The site on this protein-tyrosine-phosphatase poses a mixed chemical problem. It is mostly helical, and its nonpolar side chains and exposed glycines lie among aspartates and arginines, so a binder has to cover greasy surface while accommodating charges of both signs. All structures and binding outcomes here are predicted by a computational model, not measured in an experiment.

Target sequence: MTEPKIVAFVCLHGSAKSLIAAEYFSRLAQARGLELSGTTSGPEPDAEVPSNVIEGLLGRGIDARHRVPERVSAPALARAGHIVSFGCDLDGFVGANRAIERWDDCPAVSDDFDIAWTFITGRVGQLFDRLTAEV

Starting binder sequence: GLSKKTIRRIHRQIRQAIYNILLRLVPPVAKINRKIRKIRKRQKKRGGKGKKDQREIRILERKKKKIYAPIRVLEAIVELLQ

This is the structural model for those sequences.
Amino acid sequence: MTEPKIVAFVCLHGSAKSLIAAEYFSRLAQARGLELSGTTSGPEPDAEVPSNVIEGLLGRGIDARHRVPERVSAPALARAGHIVSFGCDLDGFVGANRAIERWDDCPAVSDDFDIAWTFITGRVGQLFDRLTAEV
Amino acid sequence: GLSKKTIRRIHRQIRQAIYNILLRLVPPVAKINRKIRKIRKRQKKRGGKGKKDQREIRILERKKKKIYAPIRVLEAIVELLQ
């Protein structure tokens, strides 16, 4: 297995949970000068990022106003070193034995952006720590 | 000191503390969110946003904001440490 350069975050619409996760993961990697990045996609992508997500991320210093939600692809997931799912079905996009980290208990962003932000950034921070803990 | 290793450790410790606090806040915040959702469902069914309903939502949002305030402070500190 190659060391992960990409962590793929996948949620149903590719526009809220996975976007928050990927943006925060990439910010952590960037702050340490690491060649790691997070990606965002979904099997049923929205046409655009919802306004509450744009506003919530902007309040946290992340500009998502020009992001277009992307459809999940099997080639992109195959290139990822690690896959995180927010409860969406990835059958047909990954091999049967592909390990997927599942955060099915993530609160809905539409219910409460602040709760979801704190949950997601907590989990992403823990994941980042595991992936970079070469001590 | 102020080594990068020390800053990373403090950053990690504060992130873990935030997450542990969040887990304690989920039940009371979820209760408030359910109340707000019921009011908004009532508004949609009636086709309007009455002053009483809007005031009740504002009170609930303020209560939620107060419960969440310690997390917001710690999150601001985490952002400064990045």

The binder is an 82-residue minibinder that meets the target with two helices. From the first, Tyr19 and Leu22 cover the target's Ile115, Thr118, Phe119 and Gly122 between them, while Arg15 pairs with the target's Asp129. From the second, Lys64, Glu75 and Glu79 pair with the target's Asp112, Arg60 and Arg27, respectively. Each mutant is made from the baseline, the best design so far, and compared with it. Substitutions are always in the binder.

V78F ranks far worse. Position 78, on the second helix, only grazes the target's Tyr24 as either valine or phenylalanine. Meanwhile the binder's Arg15, Gln16 and Tyr19 lose their hydrogen bonds to the target's Gly125 backbone, Gln126 and Arg123. The bulky ring may disturb how the first helix sits while adding no useful contact.

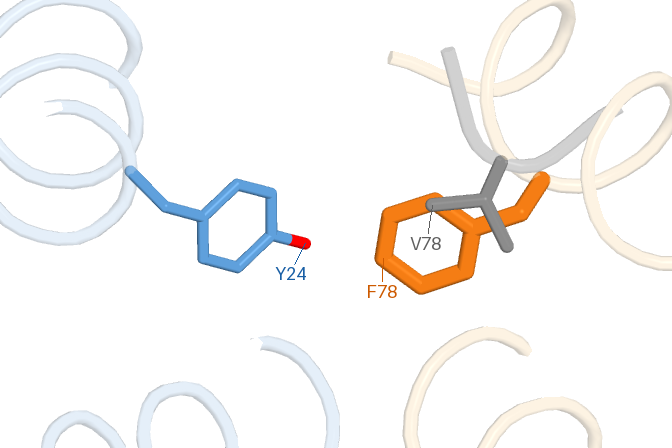
V78F beside the target's Tyr24, with the old side chain in gray, the new one in orange and target residues in blue. Each close-up shows one of several predicted models, with close polar atoms joined by dashes; the text follows the consensus of the predictions, so the two can differ.

K5R leaves predicted binding essentially unchanged. Neither lysine nor arginine makes a lasting target contact from this spot early in the first helix, and the charge is the same. The baseline keeps Lys5.

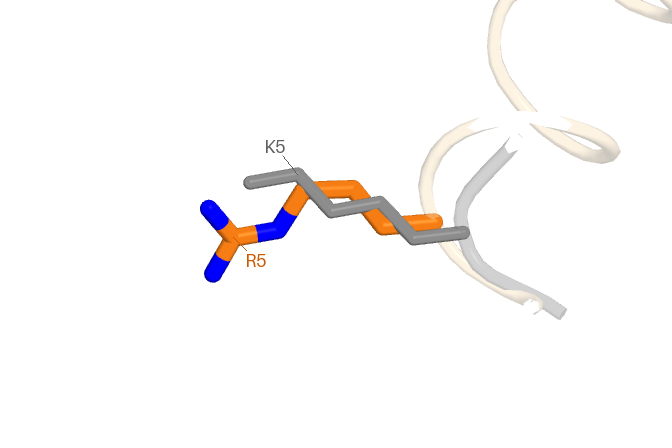
K5R, with no target residue near enough to draw.

I18R is disfavored by the calculation. Ile18, on the first helix, only brushes the target's Thr118, whereas arginine rests against it and hydrogen-bonds to the target's Thr121. The binder's Glu75 switches its hydrogen bond from Thr118 to the target's Trp117. The added contacts perhaps fail to repay the cost of partly burying a charge.

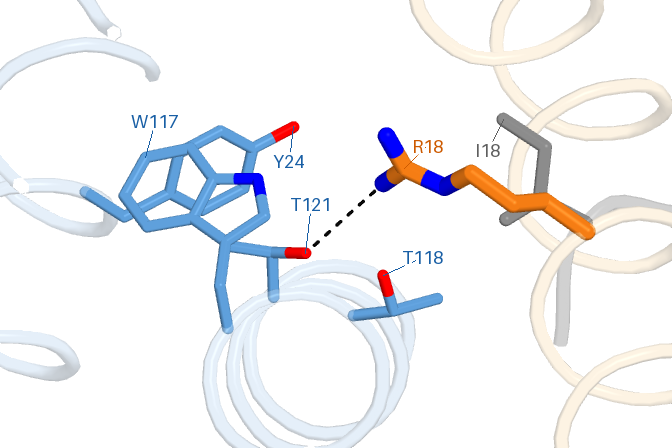
I18R with the target's Tyr24, Trp117, Thr118 and Thr121.

R15A+L22Q+Q82L is expected to be a much weaker binder, and the calculation cannot place it reliably. Alanine gives up Arg15's salt bridge to the target's Asp129 and hydrogen bond to the Gly125 backbone. Glutamine puts a polar amide where Leu22 lay against the target's Ile115, Thr118 and Phe119. Either change could be costly, while the terminal Gln82 had only glancing contacts to lose.

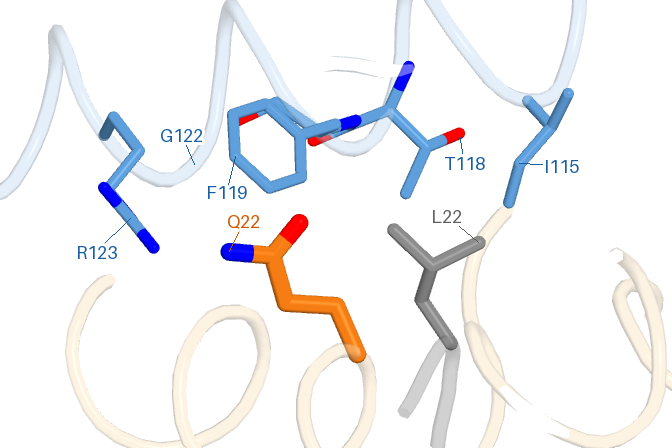
L22Q with the target's Ile115, Thr118, Phe119, Gly122 and Arg123.

R8N+R15Y+L22I ranks far below the baseline, in a shifted pose. Asn8 removes a positive charge from beside the target's Arg32, which ought to help. Tyr15, however, lies over the target's Gly122, Gly125 and Gln126 with no salt bridge to Asp129, and the branched Ile22 keeps the target's Ile115 and Thr118 but misses Phe119. New contacts elsewhere, including the binder's Leu23 against Phe119, apparently do not compensate.

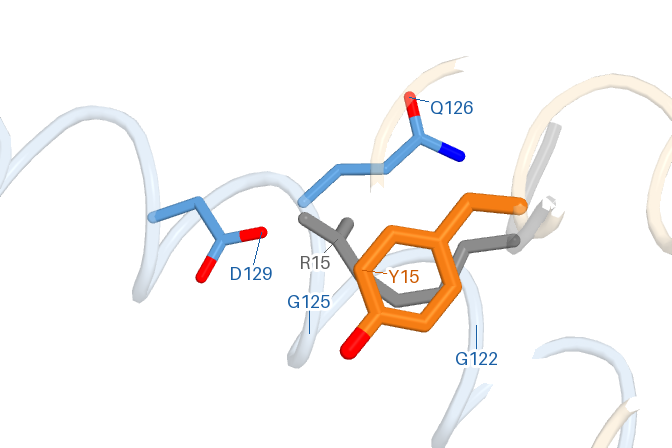
R15Y with the target's Gly122, Gly125, Gln126 and Asp129, the old binder laid onto the new pose.

Y19L is predicted to boost binding and becomes the baseline. Tyr19, on the first helix, covered the target's Phe119, Gly122 and Arg123 and hydrogen-bonded to that arginine. Leucine gives up the bond and sits against Phe119, Gly122 and Gln126. The binder's Arg15 also moves, leaving its Asp129 salt bridge and Gly125 hydrogen bond to bond with the target's Tyr24 and Thr121 backbone. Glycine leaves a helix face open to close approach, and a compact nonpolar side chain plausibly fits there better than a long phenol.

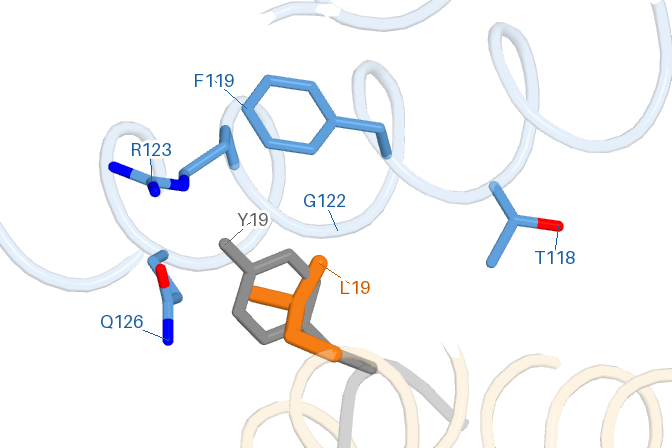
Y19L with the target's Thr118, Phe119, Gly122, Arg123 and Gln126.

R12M+N33D+E79R is strongly disfavored, with no dependable binding geometry. The binder's Asn33 hydrogen-bonded to the target's Asp112, and its Glu79 paired with the target's Arg27. The substitutions would set like charges face to face at both places, a likely source of trouble. Arg12 was only skimming the target's Asp129.

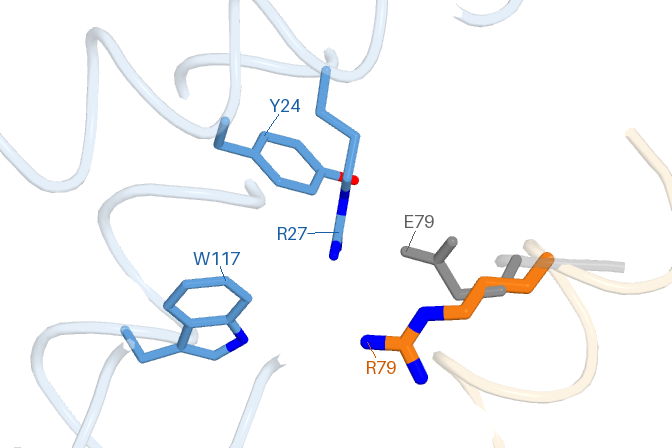
E79R with the target's Tyr24, Arg27 and Trp117, the mutant laid onto the earlier design's pose.

R8A ranks level with the baseline and is not kept. Arg8, on the first helix, no longer has a stable target contact, and alanine makes none. The salt bridge from the binder's Glu79 to the target's Arg27 also disappears, which suggests that this pair contributes little alone.

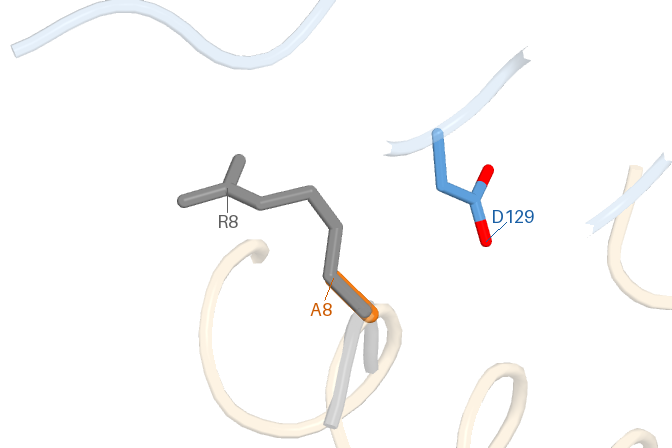
R8A near the target's Asp129.

Q13R+A17I+L19Y is predicted to diminish binding. Positions 13 and 17 of the first helix stay clear of the target before and after. Tyr19 recovers its hydrogen bond to the target's Arg123 but lacks leucine's contacts with Gly122 and Gln126, and the binder's Arg15 returns to its starting partners. This agrees with the earlier preference for leucine, though the other substitutions may contribute.

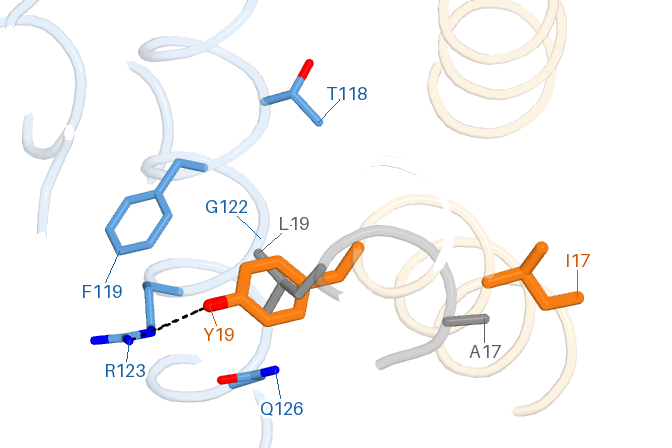
L19Y and A17I with the target's Thr118, Phe119, Gly122, Arg123 and Gln126.

R12E+R15M+L22F ranks far worse, and its position on the target is uncertain. Glu12 would bring a negative charge near the target's Asp129. Methionine cannot reproduce Arg15's hydrogen bonds to the target's Tyr24 and Thr121 backbone, and phenylalanine may be too large for Leu22's place against the target's Ile115, Thr118 and Phe119. These effects cannot be separated.

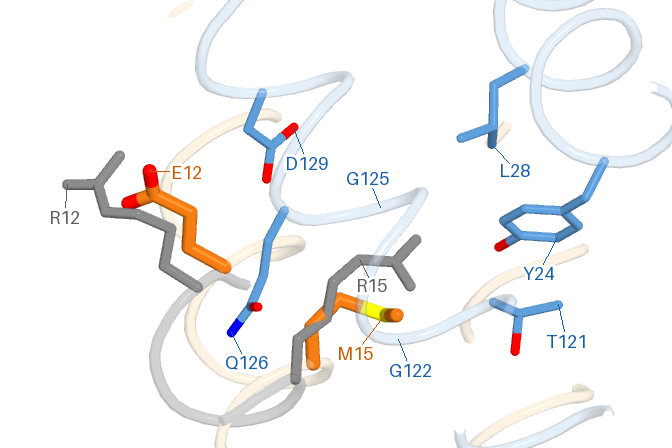
R15M and R12E with the target's Tyr24, Leu28, Thr121, Gly122, Gly125, Gln126 and Asp129.

R15H+V29N+I71H is predicted to diminish binding sharply, and no reliable complex emerges. Histidine lacks the reach and dependable charge of Arg15. The other substitutions make nonpolar contacts polar: Val29 on the first helix touched the target's Ile115, and Ile71 on the second touched the target's Thr118. Polar groups probably cost more to bury against this patch.

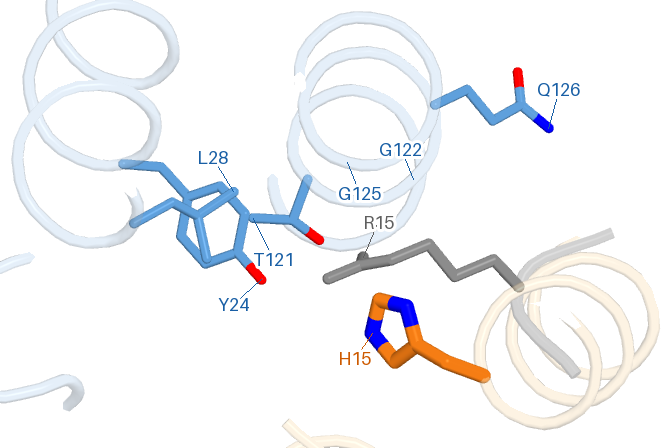
R15H with the target's Tyr24, Leu28, Thr121, Gly122, Gly125 and Gln126.

L19A+V26I+N33K is heavily disfavored and cannot be placed with confidence. Alanine is probably too short to fill Leu19's space over the target's Phe119, Gly122 and Gln126. Ile26 adds bulk where valine just reached the target's Ile115. Lys33 could in principle pair with the target's Asp112, but it replaces an asparagine already bonded there. No one substitution can be singled out.

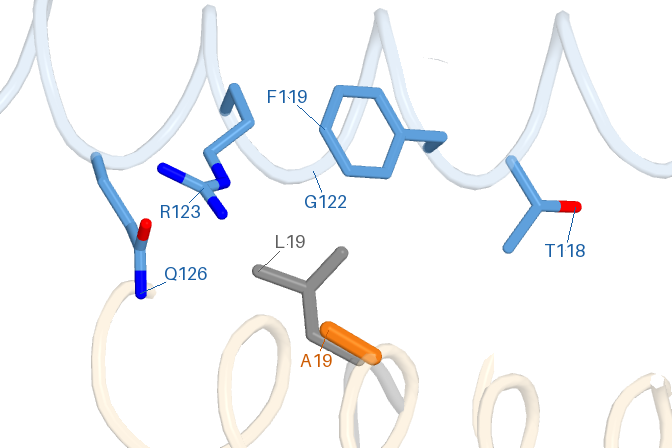
L19A with the target's Thr118, Phe119, Gly122, Arg123 and Gln126, the mutant laid onto the earlier design's pose.

Y68W+E79A+Q82A is expected to be a weaker binder. On the second helix, Trp68 still covers the target's Asp114 and Ile115 but lacks tyrosine's hydrogen bonds to the Asp114 backbone and Thr118. Ala79 drops the salt bridge to the target's Arg27, and Ala82 loses glutamine's hydrogen bond to the target's Tyr24 and contact with Leu28. The binder's Leu22 also slips off Ile115. The combined loss of polar anchors is a reasonable explanation.

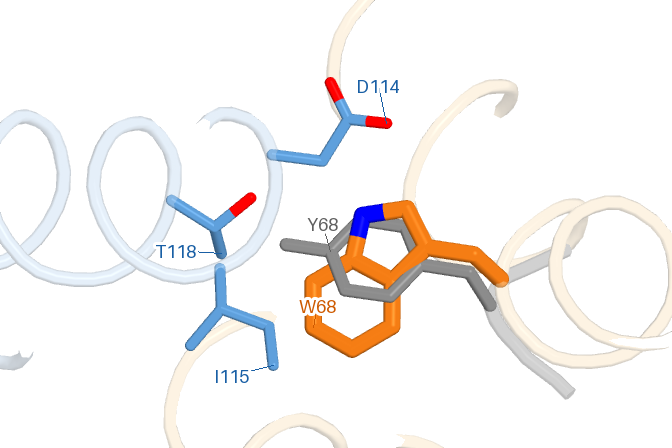
Y68W with the target's Asp114, Ile115 and Thr118.

R12Q makes no appreciable difference to the ranking. Glutamine leans on the target's Asp129, which arginine only skimmed, so this first-helix position does not seem to need a positive charge. The baseline stays as it is.

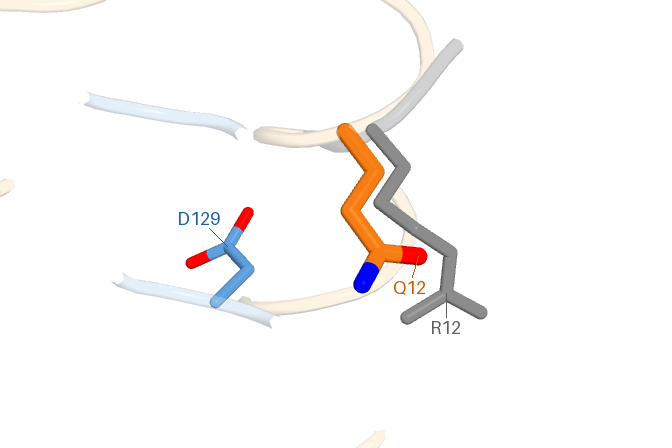
R12Q beside the target's Asp129.

R15M+I18D+L22F is expected to bind much more weakly, with no trustworthy placement. As before, Met15 removes the binder's hydrogen bonds to the target's Tyr24 and Thr121, and Phe22 enlarges a residue that lay against the target's nonpolar patch. Asp18 adds a charge beside the target's Thr118. The shared R15M+L22F pair is suspect, though it is never tested alone.

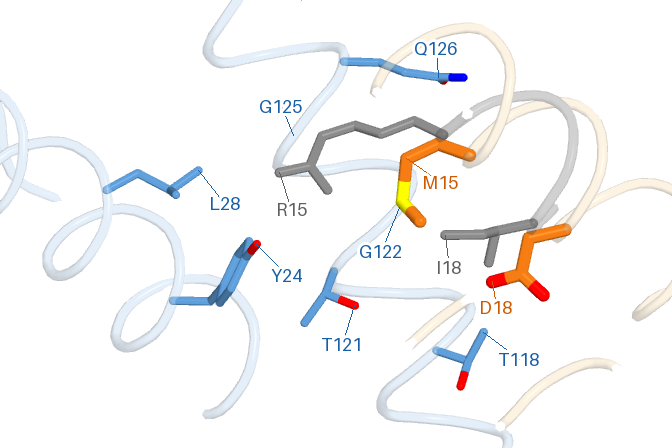
R15M and I18D with the target's Tyr24, Leu28, Thr118, Thr121, Gly122, Gly125 and Gln126.

R12A+P27K+Q82N is favored by the calculation, and all three substitutions enter the baseline. Local contacts hardly change: Ala12 grazes the target's Asp129, the binder's position 27 stays off the target, and Asn82 keeps the hydrogen bond to the target's Tyr24 and the contact with Leu28. The pose shifts, however. The binder's Arg15 trades its Tyr24 and Thr121 bonds for a salt bridge to Asp129, despite nearing the target's Arg32, and Gln16 settles against the target's Gln126. Removing a proline may let the first helix run more regularly, but no mutant isolates that effect.

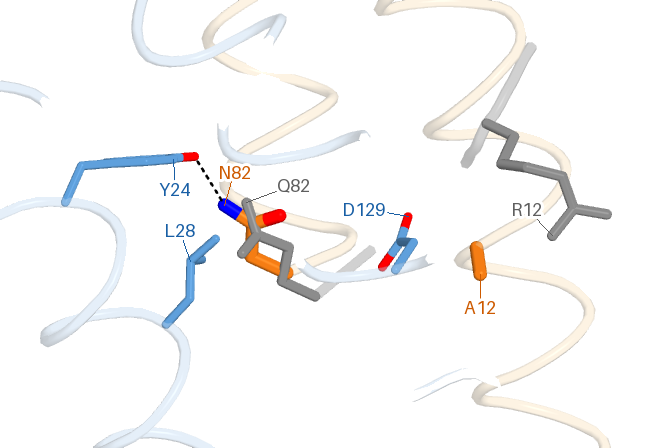
Q82N and R12A with the target's Tyr24, Leu28 and Asp129.

K64I ranks worse. Lys64, on the second helix, forms a salt bridge with the target's Asp112, whereas isoleucine finds no lasting partner. The pose shifts, and the binder's Gln16 exchanges its hydrogen bond to the target's Asp129 for one to Gln126. This single substitution suggests that a positive charge beside Asp112 helps hold the binder in place.

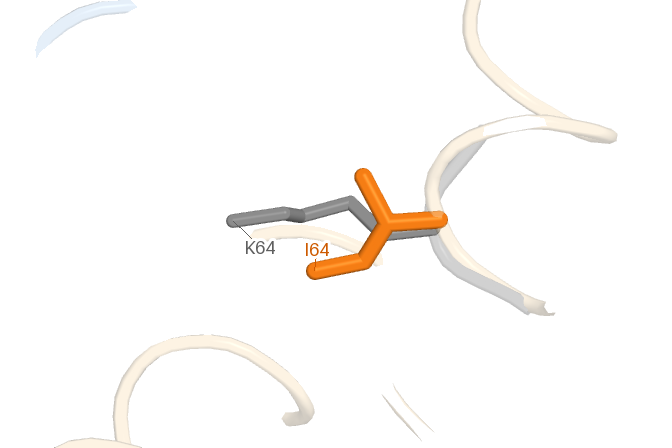
K64I, with the old binder laid onto the new pose and no target residue near enough to draw.

A12R+Y68K+V73P is neither favored nor disfavored, and is not carried forward. Lys68 gives up tyrosine's contacts with the target's Asp114 and Ile115 but takes over the Asp112 salt bridge from Lys64. Arg12 rests against the target's Asp129, and position 73 stays away from the target. Elsewhere the binder's Ile71 gains contact with the target's Thr118, and Glu75 pairs with the target's Arg60, so gains and losses may roughly cancel.

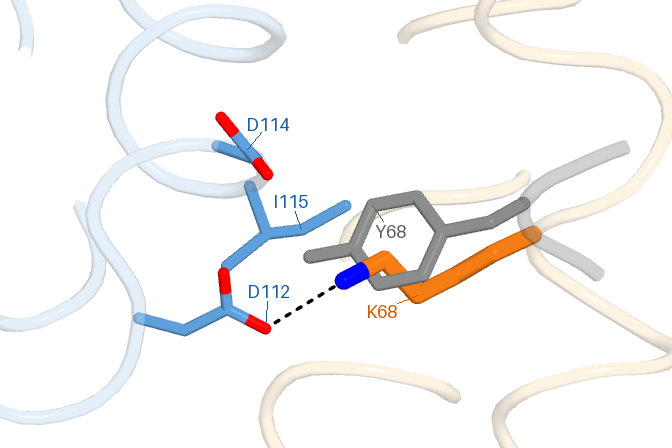
Y68K with the target's Asp112, Asp114 and Ile115.

The best design overall carries R12A+Y19L+P27K+Q82N. It ranks far better than the starting binder, and its interface is predicted with confidence.

Final binder sequence: GLSKKTIRRIHAQIRQAILNILLRLVKPVAKINRKIRKIRKRQKKRGGKGKKDQREIRILERKKKKIYAPIRVLEAIVELLN

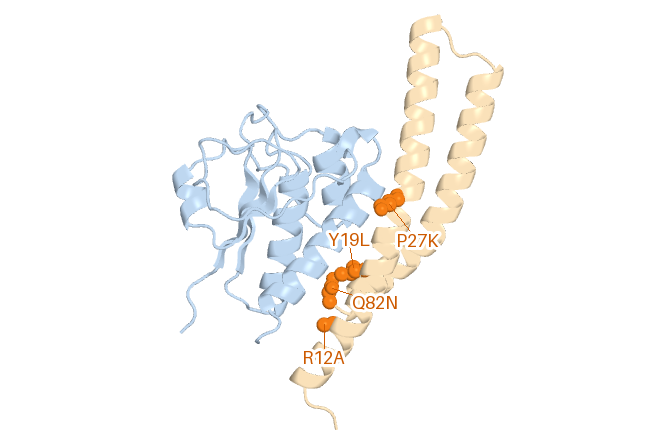
The final complex, with the target in pale blue, the binder in pale orange and the side chains that differ from the start as orange spheres.

The predictions favor a stripe of medium-sized aliphatic side chains along the target's helix from Ile115 to Gln126. In the final pose, the binder's Leu19 covers Gly125 and Gln126, Leu22 meets Thr118, Leu23 spans Phe119, Gly122 and Arg123, and Val26 and Val29 meet Ile115. The preference for leucine over tyrosine at 19 rests on a single substitution and is the clearest of these.

Around that stripe, the calculation favors cations and hydrogen-bond donors facing the target's aspartates: the binder's Arg15 and Gln16 at Asp129, Arg37 at Asp111, and Asn33, Tyr68 and especially a lysine such as Lys64 at Asp112. The binder's Glu75 and Asn82 add hydrogen bonds to the target's Thr118 and Tyr24, and Glu79 pairs with its Arg27. Every mutant that replaces Arg15 or Leu22 ranks far worse, though always alongside other substitutions. Binder positions 5, 8 and 12 tolerate the single changes tried. The predictions argue against phenylalanine at 78, arginine at 18 and loss of the cation at Asp112, and, less directly, against polar residues on the nonpolar stripe or like charges facing Asp112 and Arg27.